Side-chain requirements of a nanobody interface with PTPN20

The site considered here on human tyrosine-protein phosphatase non-receptor type 20 (PTPN20) poses a mixed chemical problem. An exposed strand offers backbone hydrogen bonds, while the adjoining loop and nearby helices interleave nonpolar side chains with lysine and arginine, whose charges are costly to bury. All structures and binding effects described here are predicted by computation, not measured in the laboratory.

Target sequence: IMQEFMALELKNLPGEFNSGNQPSNREKNRYRDILPYDSTRVPLGKSKDYINASYIRIVNCGEEYFYIATQGPLLSTIDDFWQMVLENNSNVIAMITREIEGGIIKCYHYWPISLKKPLELKHFRVFLENYQILQYFIIRMFQVVEKSTGTSHSVKQLQFTKWPDHGTPASADSFIKYIRYARKSHLTGPMVVHCSAGIGRTGVFLCVDVVFCAIVKNCSFNIMDIVAQMREQRSGMVQTKEQYHFCYDIVLEV

Starting nanobody: QVQLQESGGGLVQPGGSLRLSCAASGFTFSSYRMSWVRQAPGEGREWVSGISSSGGSTEYADSVKGRFTIARDNVKNTLYLLMDSLKSDDTAVYYCAKEARLTADDIPEWMDSWGQGTQVTVSS

A model of the two together, with the target as the first chain:
């Protein structure tokens, strides 16, 4: 396992980060050194404007699994985030972080606070239609309305709240249930998956989701290959050897 | 047919105590994990506490930990919630919920049966 991770770390991956490095886009990145590749970044609108987000397509046993891996939205990028969700027809957002962890802001609160008052953005109105607070994750149902067209879209956000401040969850069970529910909830477009930077916990989610789908179909899988595919499309997916090991731990529990 | 009947709610001052009860029938109570869930007016549902089928393992939401105690009596088929140090934020309808037996595919509608609820109001 550790030798596999070291091999992934040493692999030389060509790719450019010109869009994310533009001076006008620097404030759109939560972490200046965690950027999408130009070739796989998610464009916004016809002008192909910038958001720190990457398309990820993972192929296993002839099946393709499609995701958007992205950072936790900033105050300045909330409108862009919802535009990305709408333009890609995504109905599931998997959020694998609390807003604040260890006193540090990990993700801005990009959704309406209450059932009574929608979130008013420049281009969108986001309604919280319902929510459930479960033991280890929160389910939020949104209706997102584009002001210019009146077009609306239903989105389910699933926020995992039990990832520890340090390391990985001690029990795989709660995270397995979370991933299974996210997959069951998927109807349209790529799953939008984020944590704070959009590479660590996000990478674990994508890897395990693909493996779980393979197990259900009685198909083979290779965790190293899956992580290698992700890293070609967004730099540094599955950030640490502990996270890489956790992918194996989850699979063994299943 | 599963039936869950909550009782013991009422009006109480901040710092006060209540004991909620849930009488269960129509299923083998001792075989299922049970939970208390609450819903304040105009809010979503919030899981409060859960207890294993035997009663040997209990869990609590952070918002109530140290103040609430879940218990069950498998002879009387009754679930309890002992609420101490009540706050205005605890005002809600409290529901007794039966957990479904989970498979790989049956998550987070894992609570498949609910009572009608009992109102708890905490006000000065």
């Amino acid at each position: 396992i550790m030798q596999e991770f070291m091999a992934l770390e040493l692999k030389n991956l060509p790719g450019e980060f010109n869009s994310g490095n533009q001076p006008s886009n620097r404030e759109k990145n939560r972490y200046r050194d965690i950027l999408p590749y130009d070739s796989t970044r998610v464009p916004l609108g016809k002008s192909k404007d910038y958001i720190n987000a990457s398309y990820i397509r993972i192929v296993n046993c002839g099946e393709e699994y499609f995701y958007i891996a992205t950072q936790g939205p900033l105050l300045s990028t909330i409108d862009d985030f919802w535009q990305m969700v709408l333009e890609n027809n995504s109905n599931v957002i998997a959020m694998i972080t609390r807003e604040i962890e260890g006193g540090i802001i990990k993700c801005y609160h990009y959704w309406p606070i209450s059932l009574k008052k929608p979130l008013e953005l420049k281009h969108f109105r986001v309604f919280l239609e319902n929510y459930q607070i479960l033991q280890y994750f929160i389910i939020r149902m949104f209706q997102v309305v584009e002001k210019s067209t009146g077009t609306s879209h239903s989105v389910k956000q699933l926020q995992f709240t039990k990832w520890p401040d340090h390391g990985t969850p001690a029990s795989a069970d709660s995270f397995i249930k979370y991933i299974r529910y996210a997959r069951k909830s998927h109807l349209t477009g790529p799953m939008v998956v984020h944590c704070s930077a959009g590479i660590g916990r996000t990478g674990v989610f994508l890897c395990v989701d693909v493996v779980f789908c393979a197990i259900v179909k009685n198909c083979s899988f290779n965790i190293m290959d899956i992580v290698a595919q992700m890293r070609e499309q967004r730099s540094g997916m599955v950030q640490t050897k502990e996270q890489y090991h956790f992918c194996y731990d989850i699979v063994l529990e299943v | 047919q599963v039936q869950l009947q909550e009782s013991g709610g009422g009006l109480v001052q901040p710092g006060g105590s209540l004991r909620l009860s849930c009488a269960a029938s129509g299923f083998t109570f001792s075989s299922y994990r049970m939970s208390w869930v609450r819903q304040a007016p105009g809010e979503g549902r919030e899981w409060v506490s859960g207890i294993s089928s035997s009663g040997g393992s209990t869990e609590y939401a952070d918002s109530v930990k140290g103040r609430f105690t879940i218990a069950r009596d498998n002879v009387k088929n009754t679930l309890y919630l002992l609420m101490d140090s009540l706050k205005s934020d605890d005002t809600a309808v409290y529901y007794c919920a039966k957990e479904a037996r989970l498979t790989a595919d049956d998550i987070p509608e894992w609570m498949d049966s609910w009572g009608q609820g009992t109102q708890v109001t905490v006000s000065s």

Numbering is sequential along each chain and follows no antibody scheme. Initially, binder framework residues E43 to W47 lie along target Y131 to Q135, and the third complementarity-determining region (CDR3) reaches target L134, R180 and Y181. Each mutant is made from, and compared with, the best design so far, called the working design.

The first mutant is E59D/M111F. In CDR2, E59 hydrogen-bonds to target Q135, whereas M111 in CDR3 has no persistent partner. The pair improves predicted binding and is carried forward. D59 keeps the hydrogen bond and F111 rests against target L134, although binder I107 leaves target R180. The added nonpolar contact may explain the gain, but this mutant does not separate the replacements.

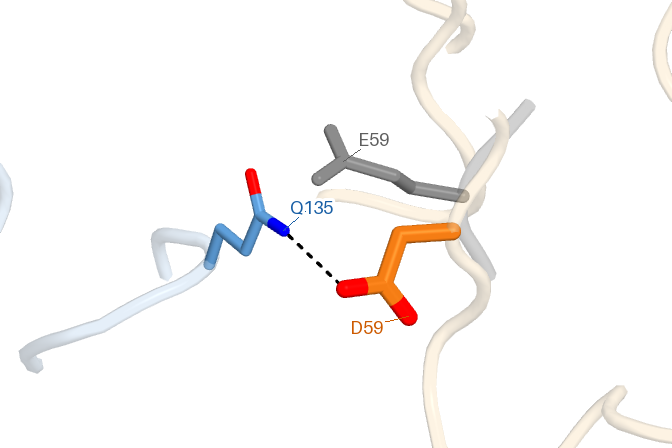
E59D is shown with the old side chain in gray, the new one in orange and target Q135 in blue. Dashes in these pictures mark polar contacts in a single prediction; a bond that most other predictions lack is treated as absent in the text.

R33I/L102Q replaces a CDR1 arginine that grazes target Q135 and a CDR3 leucine lying against target K177. Together they give a predicted affinity that is severely compromised, and neither is kept. The complex cannot be modelled reliably, so contacts offer no explanation.

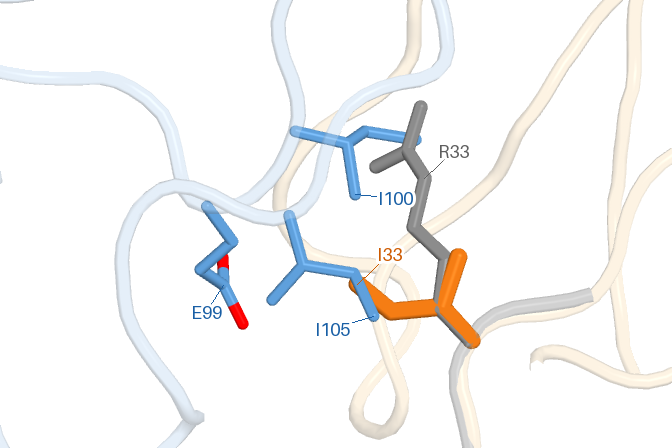
R33I is shown near target E99, I100 and I105, with the old binder laid onto the new pose.

In I107W/W110D, the original CDR3 isoleucine touches target K184, and the tryptophan touches target L134, F137 and K177. Next to the working design, this mutant is predicted to bind worse and is set aside. The binder shifts, with W107 meeting target I176, K177 and R180 and binder D62 pairing with target K162, while D110 finds no stable partner. Exchanging a ring for a carboxylate beside nonpolar residues plausibly costs more than the new contacts return.

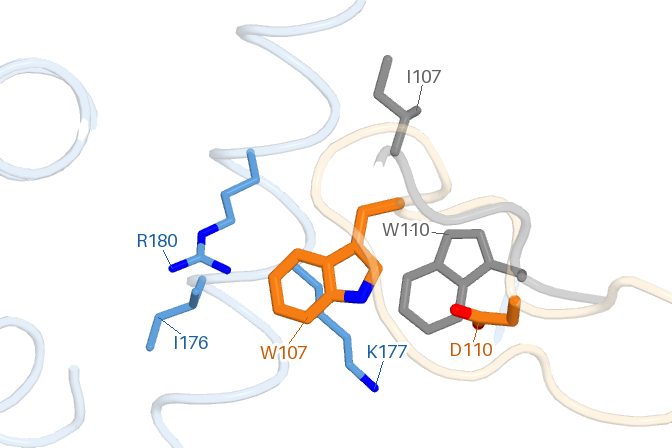
I107W/W110D is shown with target I176, K177 and R180, the old binder overlaid on the new pose.

D59E/E99W lengthens the aspartate bonded to target Q135 and replaces a CDR3 glutamate with no steady hold on the target. The combination greatly impairs computed binding and is discarded. No dependable pose emerges, leaving the cause uncertain, although the starting design accommodates E59, which casts more suspicion on the bulky W99.

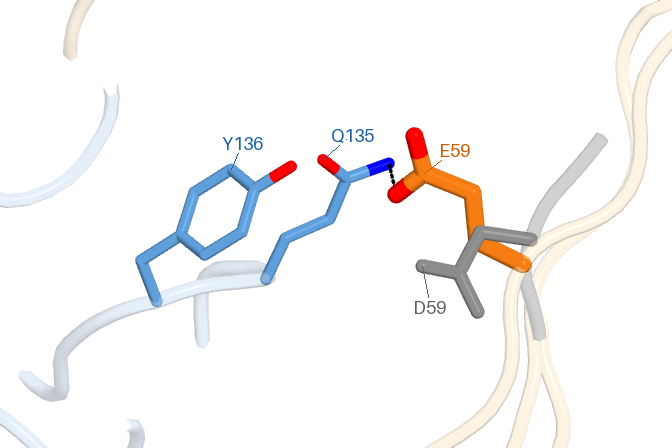
D59E is shown beside target Q135 and Y136.

R33K/L102W returns to the arginine that brushes target Q135 and the leucine on target K177. Predicted affinity is greatly improved, and this becomes the working design. K33 hydrogen-bonds to Q135, and W102 spans target K177 and Y181. Binder I107 regains target R180, and binder E109 bonds to Y181 as P108 loses its packing there. A better-placed amine and a broad ring against the lysine's hydrocarbon stem may both contribute.

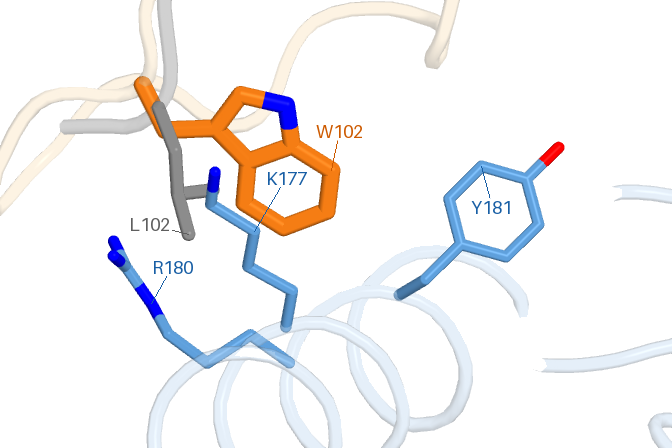
L102W is shown with target K177, R180 and Y181.

E109D/W110I shortens a glutamate that hydrogen-bonds to target Y181 and forms a salt bridge with K184, and removes the ring contacting target L134, Y136, F137 and K177. The mutant is expected to bind about as well as the working design, which stays. D109 retains the salt bridge, while I110 touches only F137. Binder K33 loses its hydrogen bond, and W102 moves to target I176 and R180, a repacking that perhaps offsets the losses.

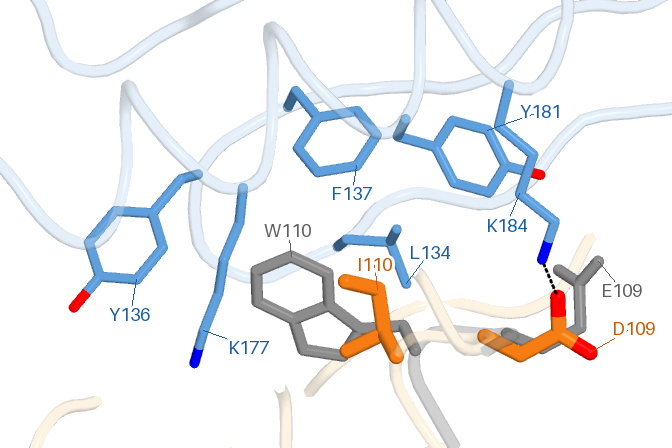
E109D/W110I is shown among target L134, Y136, F137, K177, Y181 and K184.

W110K/F111E puts charges in place of that same tryptophan and the phenylalanine on target L134. It sharply impairs modelled binding and is not retained. Neither new residue holds a contact, and in the shifted pose binder W102 leaves target K177 and Y181, while binder K33 approaches the like charge of K177. Charged groups probably make poor cover for this largely nonpolar patch.

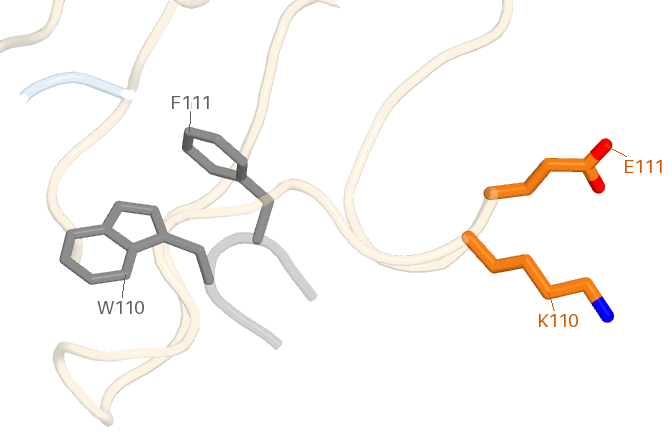
W110K/F111E is shown with the old binder laid onto the new pose and no target residue near enough to draw.

I107Y changes a residue that lies against target R180 and K184 and makes a backbone hydrogen bond to the latter. Predicted affinity is slightly reduced, so isoleucine stays. Y107 only skims target Y181 and K184, and binder E109 loses its bonds to both. The ring seems to fit less snugly, with new contacts from binder D105, D106 and P108 partly compensating.

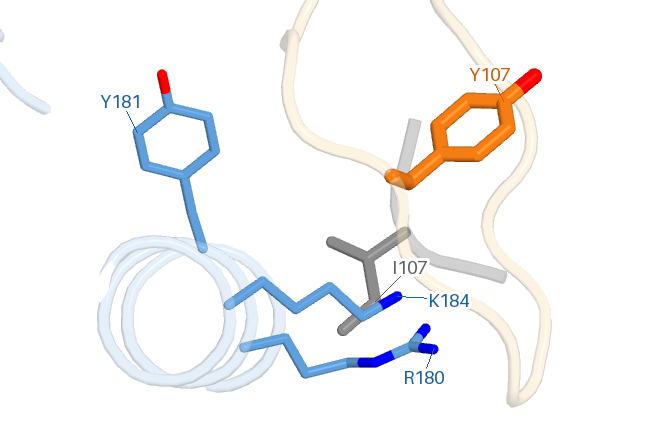
I107Y is shown beside target R180, Y181 and K184.

D105F/W110Y replaces a CDR3 aspartate that scarcely reaches target R180, along with the tryptophan on target L134, Y136, F137 and K177. This mutant is predicted to bind slightly better than the working design and succeeds it. F105 meets target I215 and V216, and binder A104 settles against target F212. Y110 gives up Y136 but adds packing and a backbone hydrogen bond at target Y181. The gain may be small because binder W102 and E109 lose Y181, and T103 loses its backbone bond to R180.

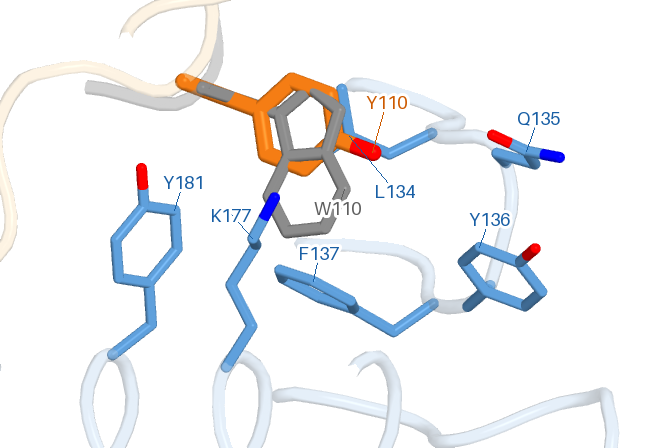
W110Y is shown among target L134, Q135, Y136, F137, K177 and Y181.

A104V enlarges the CDR3 alanine resting on target F212. It leaves predicted binding essentially unmoved and is not adopted. V104 keeps F212, reaches target V254 and forms a backbone hydrogen bond to target R180. The contacts do not explain why these additions bring no benefit.

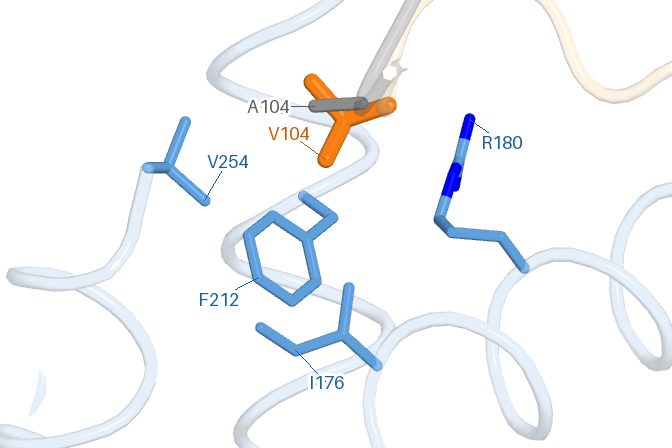
A104V is shown with target I176, R180, F212 and V254.

F111M restores methionine where phenylalanine now makes only glancing contact with target L134. Computed affinity is severely compromised, so F111 remains. The mutant has no reliable pose. So light a contact hardly accounts for the loss, and the ring may instead help hold CDR3 in shape.

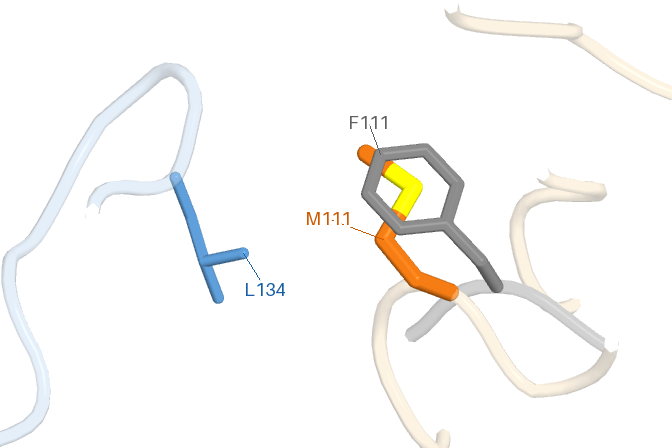
F111M is shown beside target L134.

Y110I removes the tyrosine that contacts target L134, F137, K177 and Y181. Relative to the working design, the mutant is expected to bind worse and is dropped. I110 retains only L134 and F137, and binder W102, A104 and I107 lose target I176, F212 and Y181, respectively. Because isoleucine is tolerated in E109D/W110I, the value of a ring here probably depends on the surrounding loop.

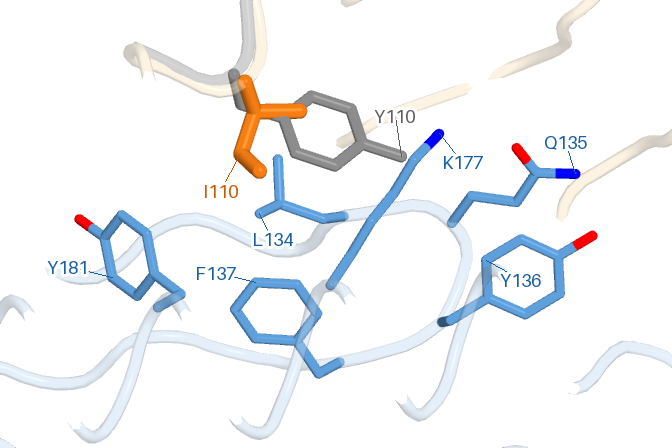
Y110I is shown among target L134, Q135, Y136, F137, K177 and Y181.

A104L again replaces the alanine on target F212. It improves predicted binding and enters the working design. L104 makes the same contacts as valine and also lies against target R180. Its longer side chain, branching farther from the backbone, may fill this space more comfortably.

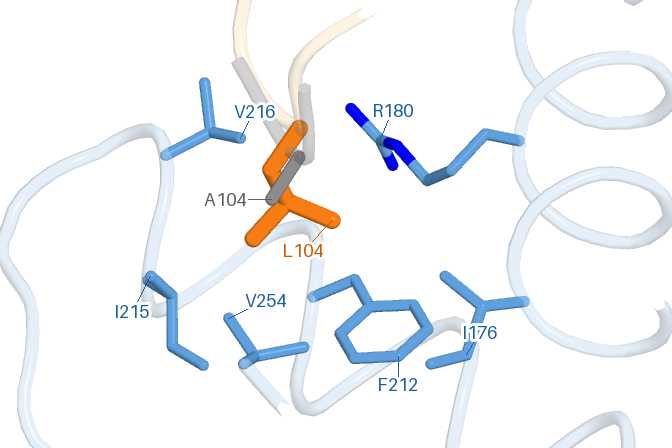
A104L is shown with target I176, R180, F212, I215, V216 and V254.

P108W replaces a CDR3 proline that makes a backbone hydrogen bond to target Y181. Modelled affinity is compromised, and proline is kept. W108 leans on target K184, while binder I107 loses its hold there and moves to target K177; binder W102 gains target D173. The large ring may displace its neighbour, or the loop may need proline's rigidity.

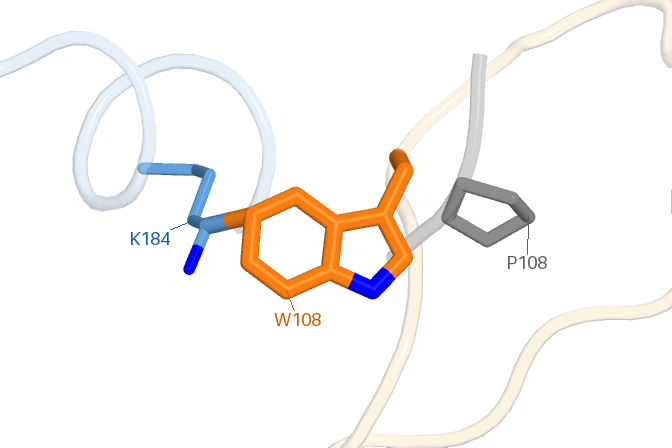
P108W is shown beside target K184.

The best design overall carries R33K/E59D/L102W/A104L/D105F/W110Y/M111F. Its interface is modelled with confidence, and it is predicted to bind far better than the starting nanobody.

Final nanobody: QVQLQESGGGLVQPGGSLRLSCAASGFTFSSYKMSWVRQAPGEGREWVSGISSSGGSTDYADSVKGRFTIARDNVKNTLYLLMDSLKSDDTAVYYCAKEARWTLFDIPEYFDSWGQGTQVTVSS

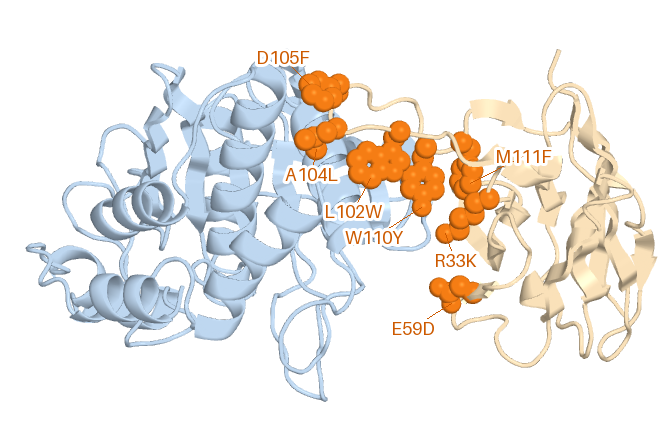
The whole final complex is shown with the target pale blue, the binder pale orange and side chains that differ from the start as orange spheres.

The predictions favor a binder whose framework pairs with the backbone of target Y131 and I133 through R45 and W47, with polar K33 and D59 bonding to target Q135 and acidic E99 pairing with target K177. In CDR3 they favor nonpolar bulk: W102 over target I176 and K177, leucine at 104 against target R180, F212 and V254, and F105 on target V216. Isoleucine at 107 and proline at 108 suit the helix bearing target Y181 and K184, while tyrosine at 110 and phenylalanine at 111 cover target L134. Single replacements support the choices at 104, 107, 108, 110 and 111, whereas those at 33, 59, 99, 102 and 105 rest on paired changes. The predictions disfavor methionine at 111, aromatic rings at 107 or 108 and, on paired evidence, charges at 110 or 111.